Side-chain changes in a nanobody directed at a DUF1830 protein

The target is a DUF1830 domain-containing protein from Cyanobacteriota, with this sequence: MTTESLKILQTFGWDSVSYKVLVQAKSGNRYLLWYYYPLAIEVGQEVLISFSYNTWVQINNPRNGKSSKIHQVSKIS

The starting design is a nanobody of 121 residues: QVQLQESGGGLVQPGGSLRLSCAASGFTFDILFMSWVRQAPGEGREWVSTIVESNGKTYYADSVEGRFTIARDNVKNTLYLLMDSLKSDDTAVYYCARTVLGGSSSGFDYWGQGTQVTVSS

All structures and binding outcomes described here are computed predictions, and none comes from an assay. Residues are numbered sequentially along each chain, without an antibody numbering scheme.

In the starting design, the binder's Phe33, in CDR1, rests against target Leu48, Asn60 and Pro62. Framework Trp47 and CDR2 Thr50 hydrogen-bond to that proline's backbone, while CDR2 Val52 and Tyr59 lie on the target's strands. CDR3 uses its own backbone to bond to target Gln58, Lys66 and Ser67. Each round alters the best design so far, called the parent.

1. Aspartate in place of Phe29, with valine in place of Thr99, is predicted to stabilize binding. Position 29 in CDR1 makes no lasting contact in either form. In CDR3, threonine only grazes target Asn60 and Gly65, whereas valine settles against Gly65, and the binder's Tyr59 also gains contact with target Pro62. A nonpolar side chain may suit position 99, though this round cannot separate the changes. Both are carried forward.

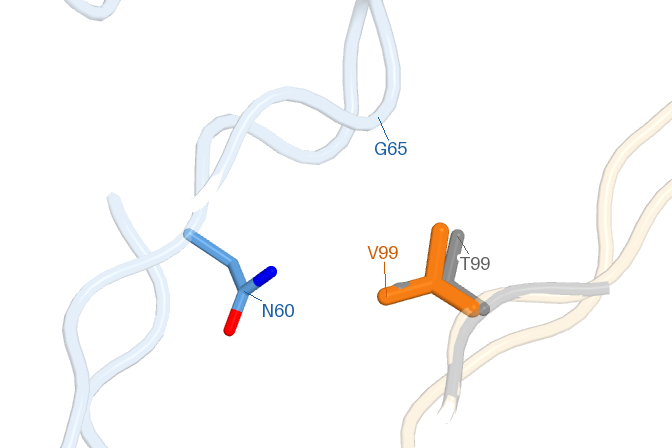
Valine in place of Thr99 near target Asn60 and Gly65, with the old side chain gray, the new one orange and target residues blue. Here and below, any dashes link polar atoms that lie close in one sampled model; the description keeps to bonds found in a majority of the models.

2. With alanine in place of both Val52 and Ser54, the nanobody is predicted to bind much more weakly. These CDR2 positions still meet target Leu48 and brush target Thr3, respectively. Smaller side chains may fill the interface less well, but no lost contact explains the decline. The parent stays.

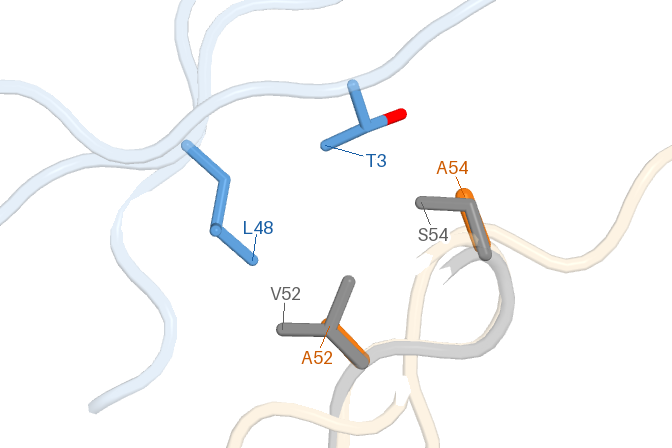
Alanines in place of Val52 and Ser54, near target Thr3 and Leu48.

3. Against the parent, histidine in place of Lys57 gives worse predicted binding. The CDR2 lysine forms a salt bridge with target Glu46, while histidine, shorter and mostly uncharged, only skims target Ser5 and Glu46. Losing the charge pair is the likely cost, and lysine is kept.

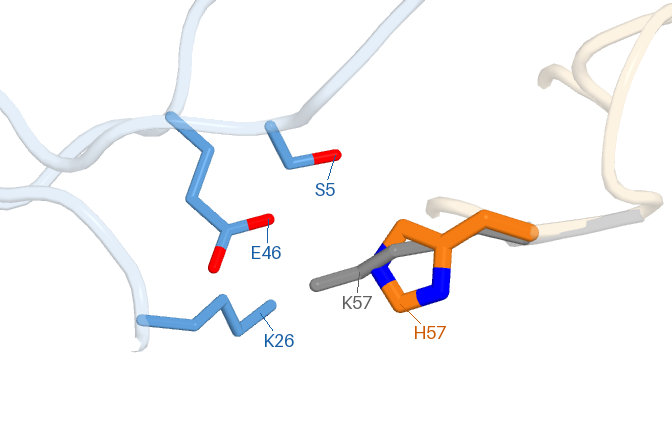
Histidine in place of Lys57, near target Ser5, Lys26 and Glu46.

4. When isoleucine is introduced in place of Gly107, predicted binding declines sharply. Glycine lies lightly along target Asn64 to Lys66. Isoleucine presses on that lysine, and the backbone hydrogen bond between binder Ser105 and target Ser67 disappears. The bulk may push CDR3 off its partner strand, and the change is dropped.

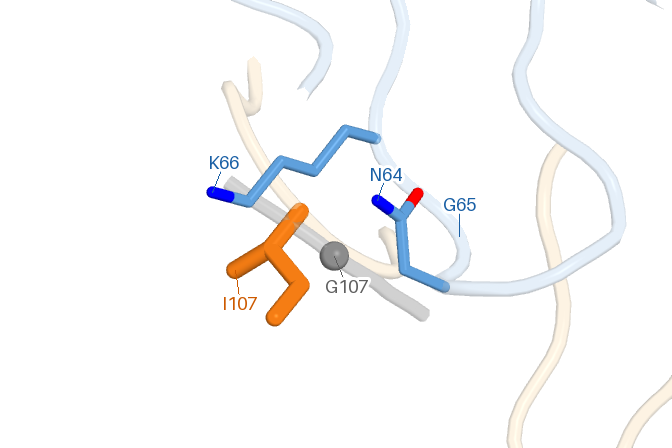
Isoleucine in place of Gly107, beside target Asn64, Gly65 and Lys66.

5. The binder bearing tyrosine in place of both Phe33 and Ser105 is expected to hold the target less well than the parent. Tyr33 trades contact with target Asn60 for a hydrogen bond to the backbone of target Asn61. Tyr105 spreads onto target Gln58, Ser68 and Lys69, but neighboring binder Ser104 loses its bond to target Ser67. The added contact apparently fails to repay the disturbance, and neither change is kept.

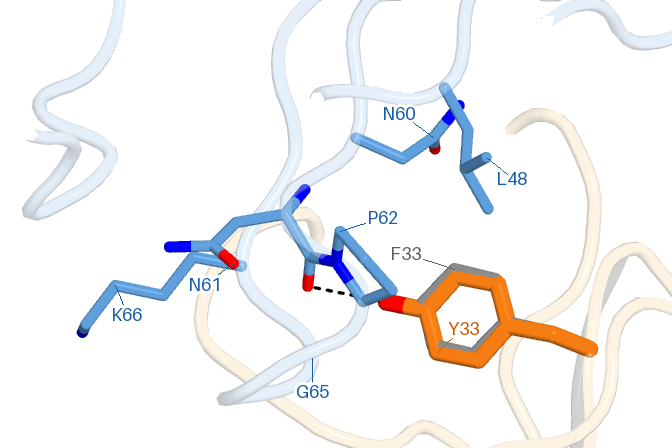
Tyrosine in place of Phe33, near target Leu48, Asn60, Asn61 and Pro62.

6. Glycine in place of Ser106 is predicted to be neutral for binding. Either CDR3 residue makes only glancing contact with target Tyr37 and Lys66, which suggests that the serine side chain contributes little. The parent is retained.

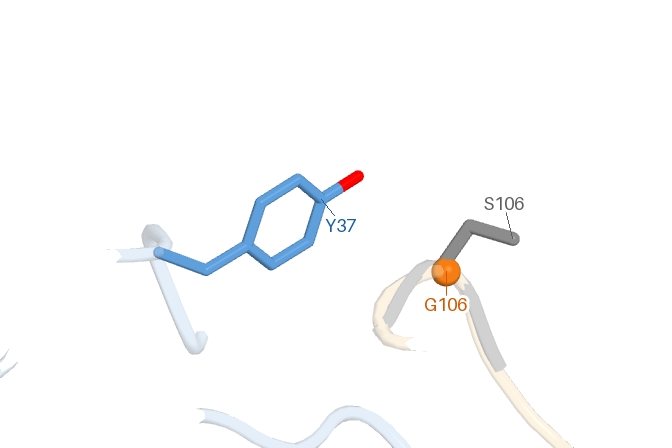
Glycine in place of Ser106, near target Tyr37.

7. With isoleucine in place of Ser105, the nanobody binds more weakly in the model. Both residues lie against target Tyr37 and pair backbone to backbone with target Ser67, so the contacts leave the loss unexplained. Serine stays.

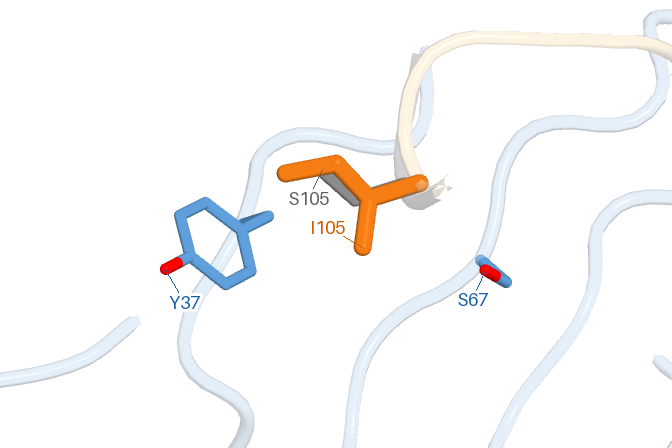
Isoleucine in place of Ser105, beside target Tyr37 and Ser67.

8. Relative to the parent, tyrosine in place of Phe33 with tryptophan in place of Val52 is computed to be far worse. Tryptophan reaches target Thr3 and Asn60 as well as Leu48, but position 33 loses target Leu48, Asn60 and Gly65, keeping only Pro62. Binder Tyr59 also loses its packing against target Glu46 and Pro62. The enlarged rings probably crowd one patch, and both are discarded.

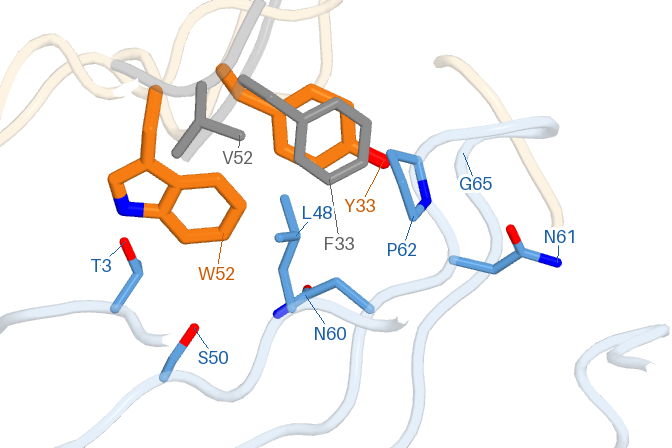
Tyrosine in place of Phe33 and tryptophan in place of Val52, near target Thr3, Leu48, Asn60 and Pro62.

9. When leucine is put in place of Ser105, predicted binding falls steeply. The contacts with target Tyr37 and Ser67 again persist and offer no explanation. Taken with the isoleucine and tyrosine variants, this suggests a preference for a small residue, and serine remains.

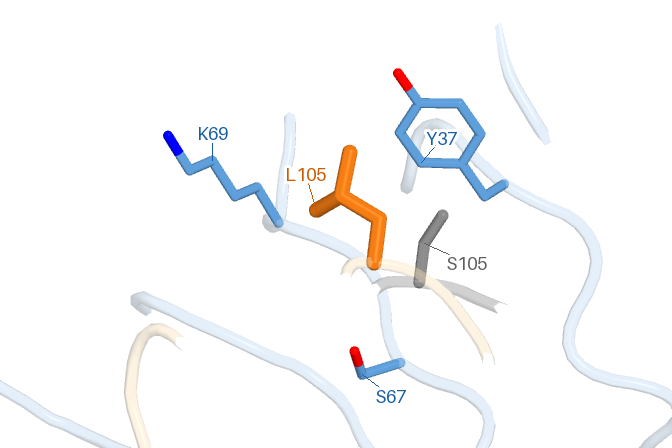
Leucine in place of Ser105, near target Tyr37, Ser67 and Lys69.

10. The binder bearing threonine in place of Val99 and leucine in place of Val100 is predicted to grip less well than the parent. Position 99 loosens from target Gly65, position 100 loses its faint contact with target Gln58, and binder Trp47 no longer bonds to target Pro62. Either change could be responsible, and neither is kept.

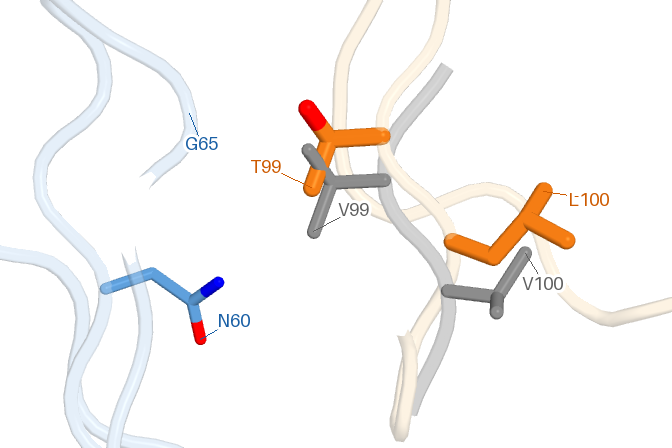
Threonine in place of Val99 and leucine in place of Val100, near target Asn60 and Gly65.

11. Proline in place of Gly107 is neutral for modelled binding. Like glycine, it only brushes target Asn64 to Lys66. Binder Val100 and Phe108 gain backbone bonds to target Gln58 and Gly65, respectively, while binder Ser104 loses its bond and some packing on target Tyr37 and Leu48 goes. The effects appear to cancel, so glycine seems replaceable, although the parent stays.

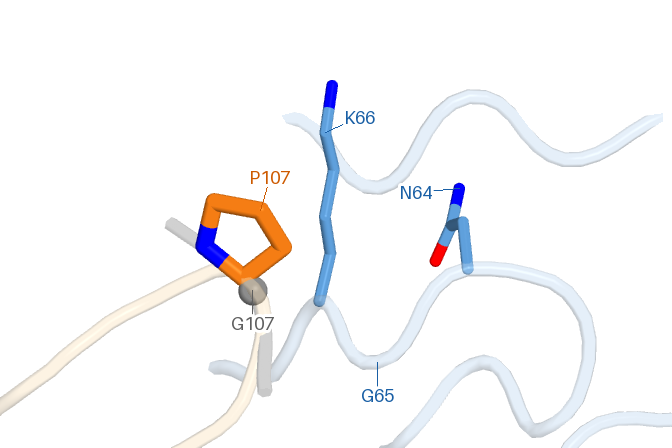
Proline in place of Gly107, beside target Asn64, Gly65 and Lys66.

12. With isoleucine in place of Leu32, the nanobody is predicted to bind more strongly. The CDR1 leucine grazes target Thr3, Ser50, Gln58 and Asn60. Isoleucine adds light contact with target Met1 and Leu48, and binder Asp30 comes to rest on that methionine. Branching nearer the backbone may seat the loop better. This design becomes the parent.

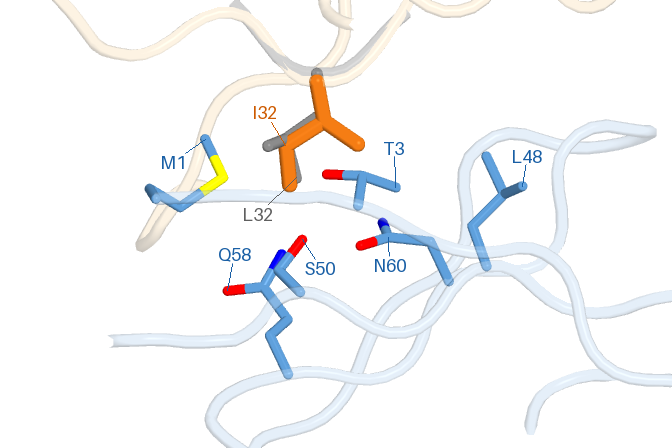
Isoleucine in place of Leu32, among target Met1, Thr3, Leu48, Ser50, Gln58 and Asn60.

13. Compared with the parent, asparagine in place of Asp30 gives equivalent predicted binding. The contact with target Met1 lapses, suggesting that neither it nor the negative charge matters much. Aspartate is retained.

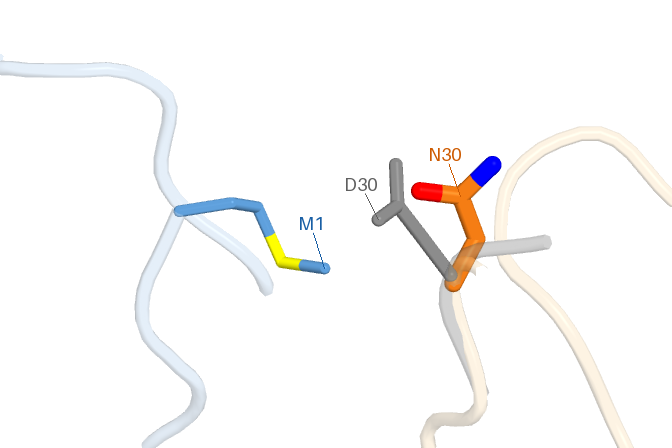
Asparagine in place of Asp30, near target Met1.

14. When aspartate is introduced in place of Ser54 and glutamate in place of Ser106, predicted binding improves. Ser54 hardly reaches target Thr3, whereas aspartate lies against target Thr2 and hydrogen-bonds to the Thr3 backbone, which binder Asn55 now bonds to as well. Glu106 turns a faint contact with target Lys66 into a hydrogen bond through its own backbone. Either site may supply the gain, and both changes enter the parent.

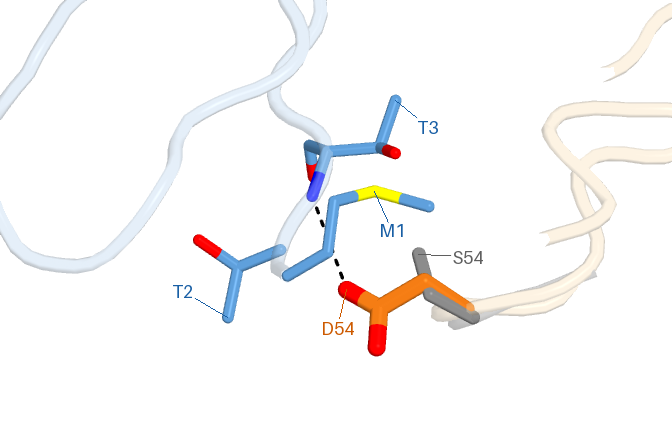
Aspartate in place of Ser54, beside target Met1, Thr2 and Thr3.

15. The binder bearing histidine in place of Tyr59 and valine in place of Leu101 is expected to hold far less well than the parent. Tyrosine hydrogen-bonds to target Glu46 and covers target Leu48 and Pro62, while histidine manages only slight contacts. Valine gives up leucine's packing on target Gln58 for target Met1. Both losses plausibly contribute, and the parent stands.

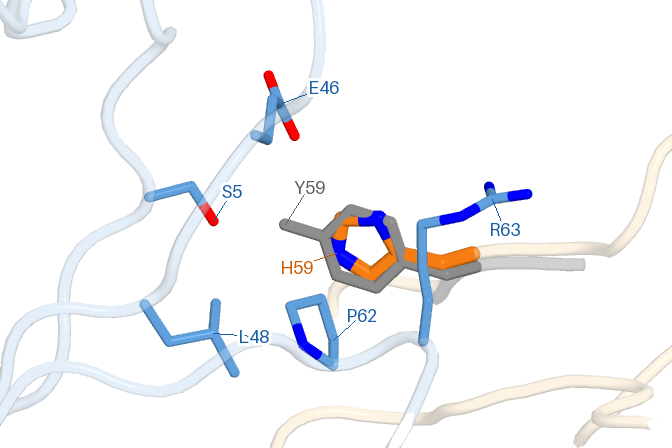
Histidine in place of Tyr59, near target Ser5, Glu46, Leu48 and Pro62.

16. Glycine in place of Ser35, with methionine in place of Glu106, is predicted to destabilize binding. Position 35 loses a light contact with target Pro62. Position 106 loses its bond to target Lys66, and binder Ser105 its backbone pairing with target Ser67. A loosened CDR3 may be the cause, though neither change is tested alone. Both are dropped.

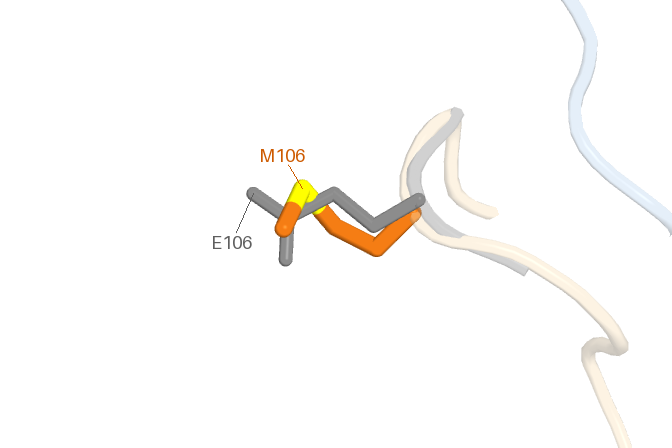
Methionine in place of Glu106, with no target residue close enough to be drawn.

17. With threonine alone in place of Val99, the nanobody is predicted to bind much more weakly. Position 99 leaves target Gly65 and merely grazes target Asn60. Binder Phe33 exchanges target Pro62 and Gly65 for Thr3, and binder Thr50 loses its bond to the proline, although binder Trp47 gains packing there. Since the two side chains are similar in shape, the hydroxyl replacing a methyl group is the likely problem. Valine stays.

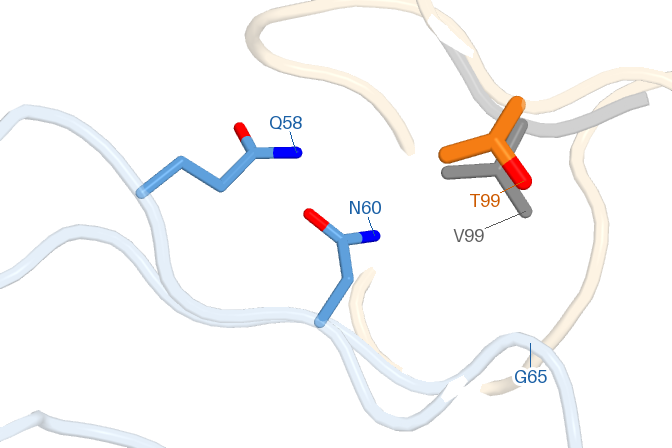
Threonine in place of Val99, near target Gln58, Asn60 and Gly65.

18. Against the present parent, threonine in place of Val99 with leucine in place of Val100 gives far worse predicted binding. The same losses around target Pro62 and Gly65 recur. A backbone bond from binder Leu100 to target Gln58 and a salt bridge from binder Lys57 to target Glu4 apparently cannot offset them. The parent is kept.

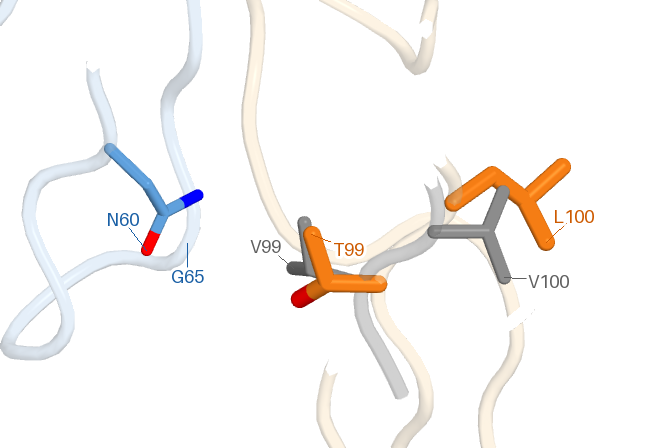
Threonine in place of Val99 and leucine in place of Val100, beside target Asn60 and Gly65.

The best design is the one from round 14, carrying Asp29, Ile32, Asp54, Val99 and Glu106. It is predicted to bind far better than the starting design, and its interface is modelled with confidence. Its sequence is: QVQLQESGGGLVQPGGSLRLSCAASGFTDDIIFMSWVRQAPGEGREWVSTIVEDNGKTYYADSVEGRFTIARDNVKNTLYLLMDSLKSDDTAVYYCARVVLGGSSEGFDYWGQGTQVTVSS

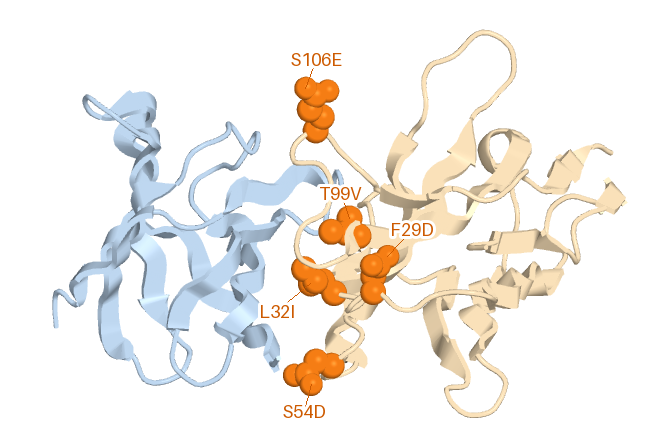
The final complex, with the target pale blue, the binder pale orange and the side chains that differ from the start as orange spheres.

The predictions favor a binder that fits closely around target Leu48, Pro62 and Gly65, using Phe33, Val52, Tyr59 and Val99, with binder Trp47 and Thr50 bonding to the proline's backbone. Single changes give the clearest support for nonpolar valine at binder position 99, isoleucine at 32, a small serine at 105 and a positive lysine at 57, opposite target Glu46. Acidic residues at 54 and 106 are favored as a pair, as is a CDR3 whose backbone bonds to target Gln58, Lys66 and Ser67.

The predictions disfavor threonine at 99, histidine at 57, large aliphatic residues at 105 and isoleucine at 107, where glycine or proline serves. With less certainty, because the changes come in pairs, they also argue against tyrosine at 33, a smaller or much larger residue at 52, and smaller side chains at 59 and 101.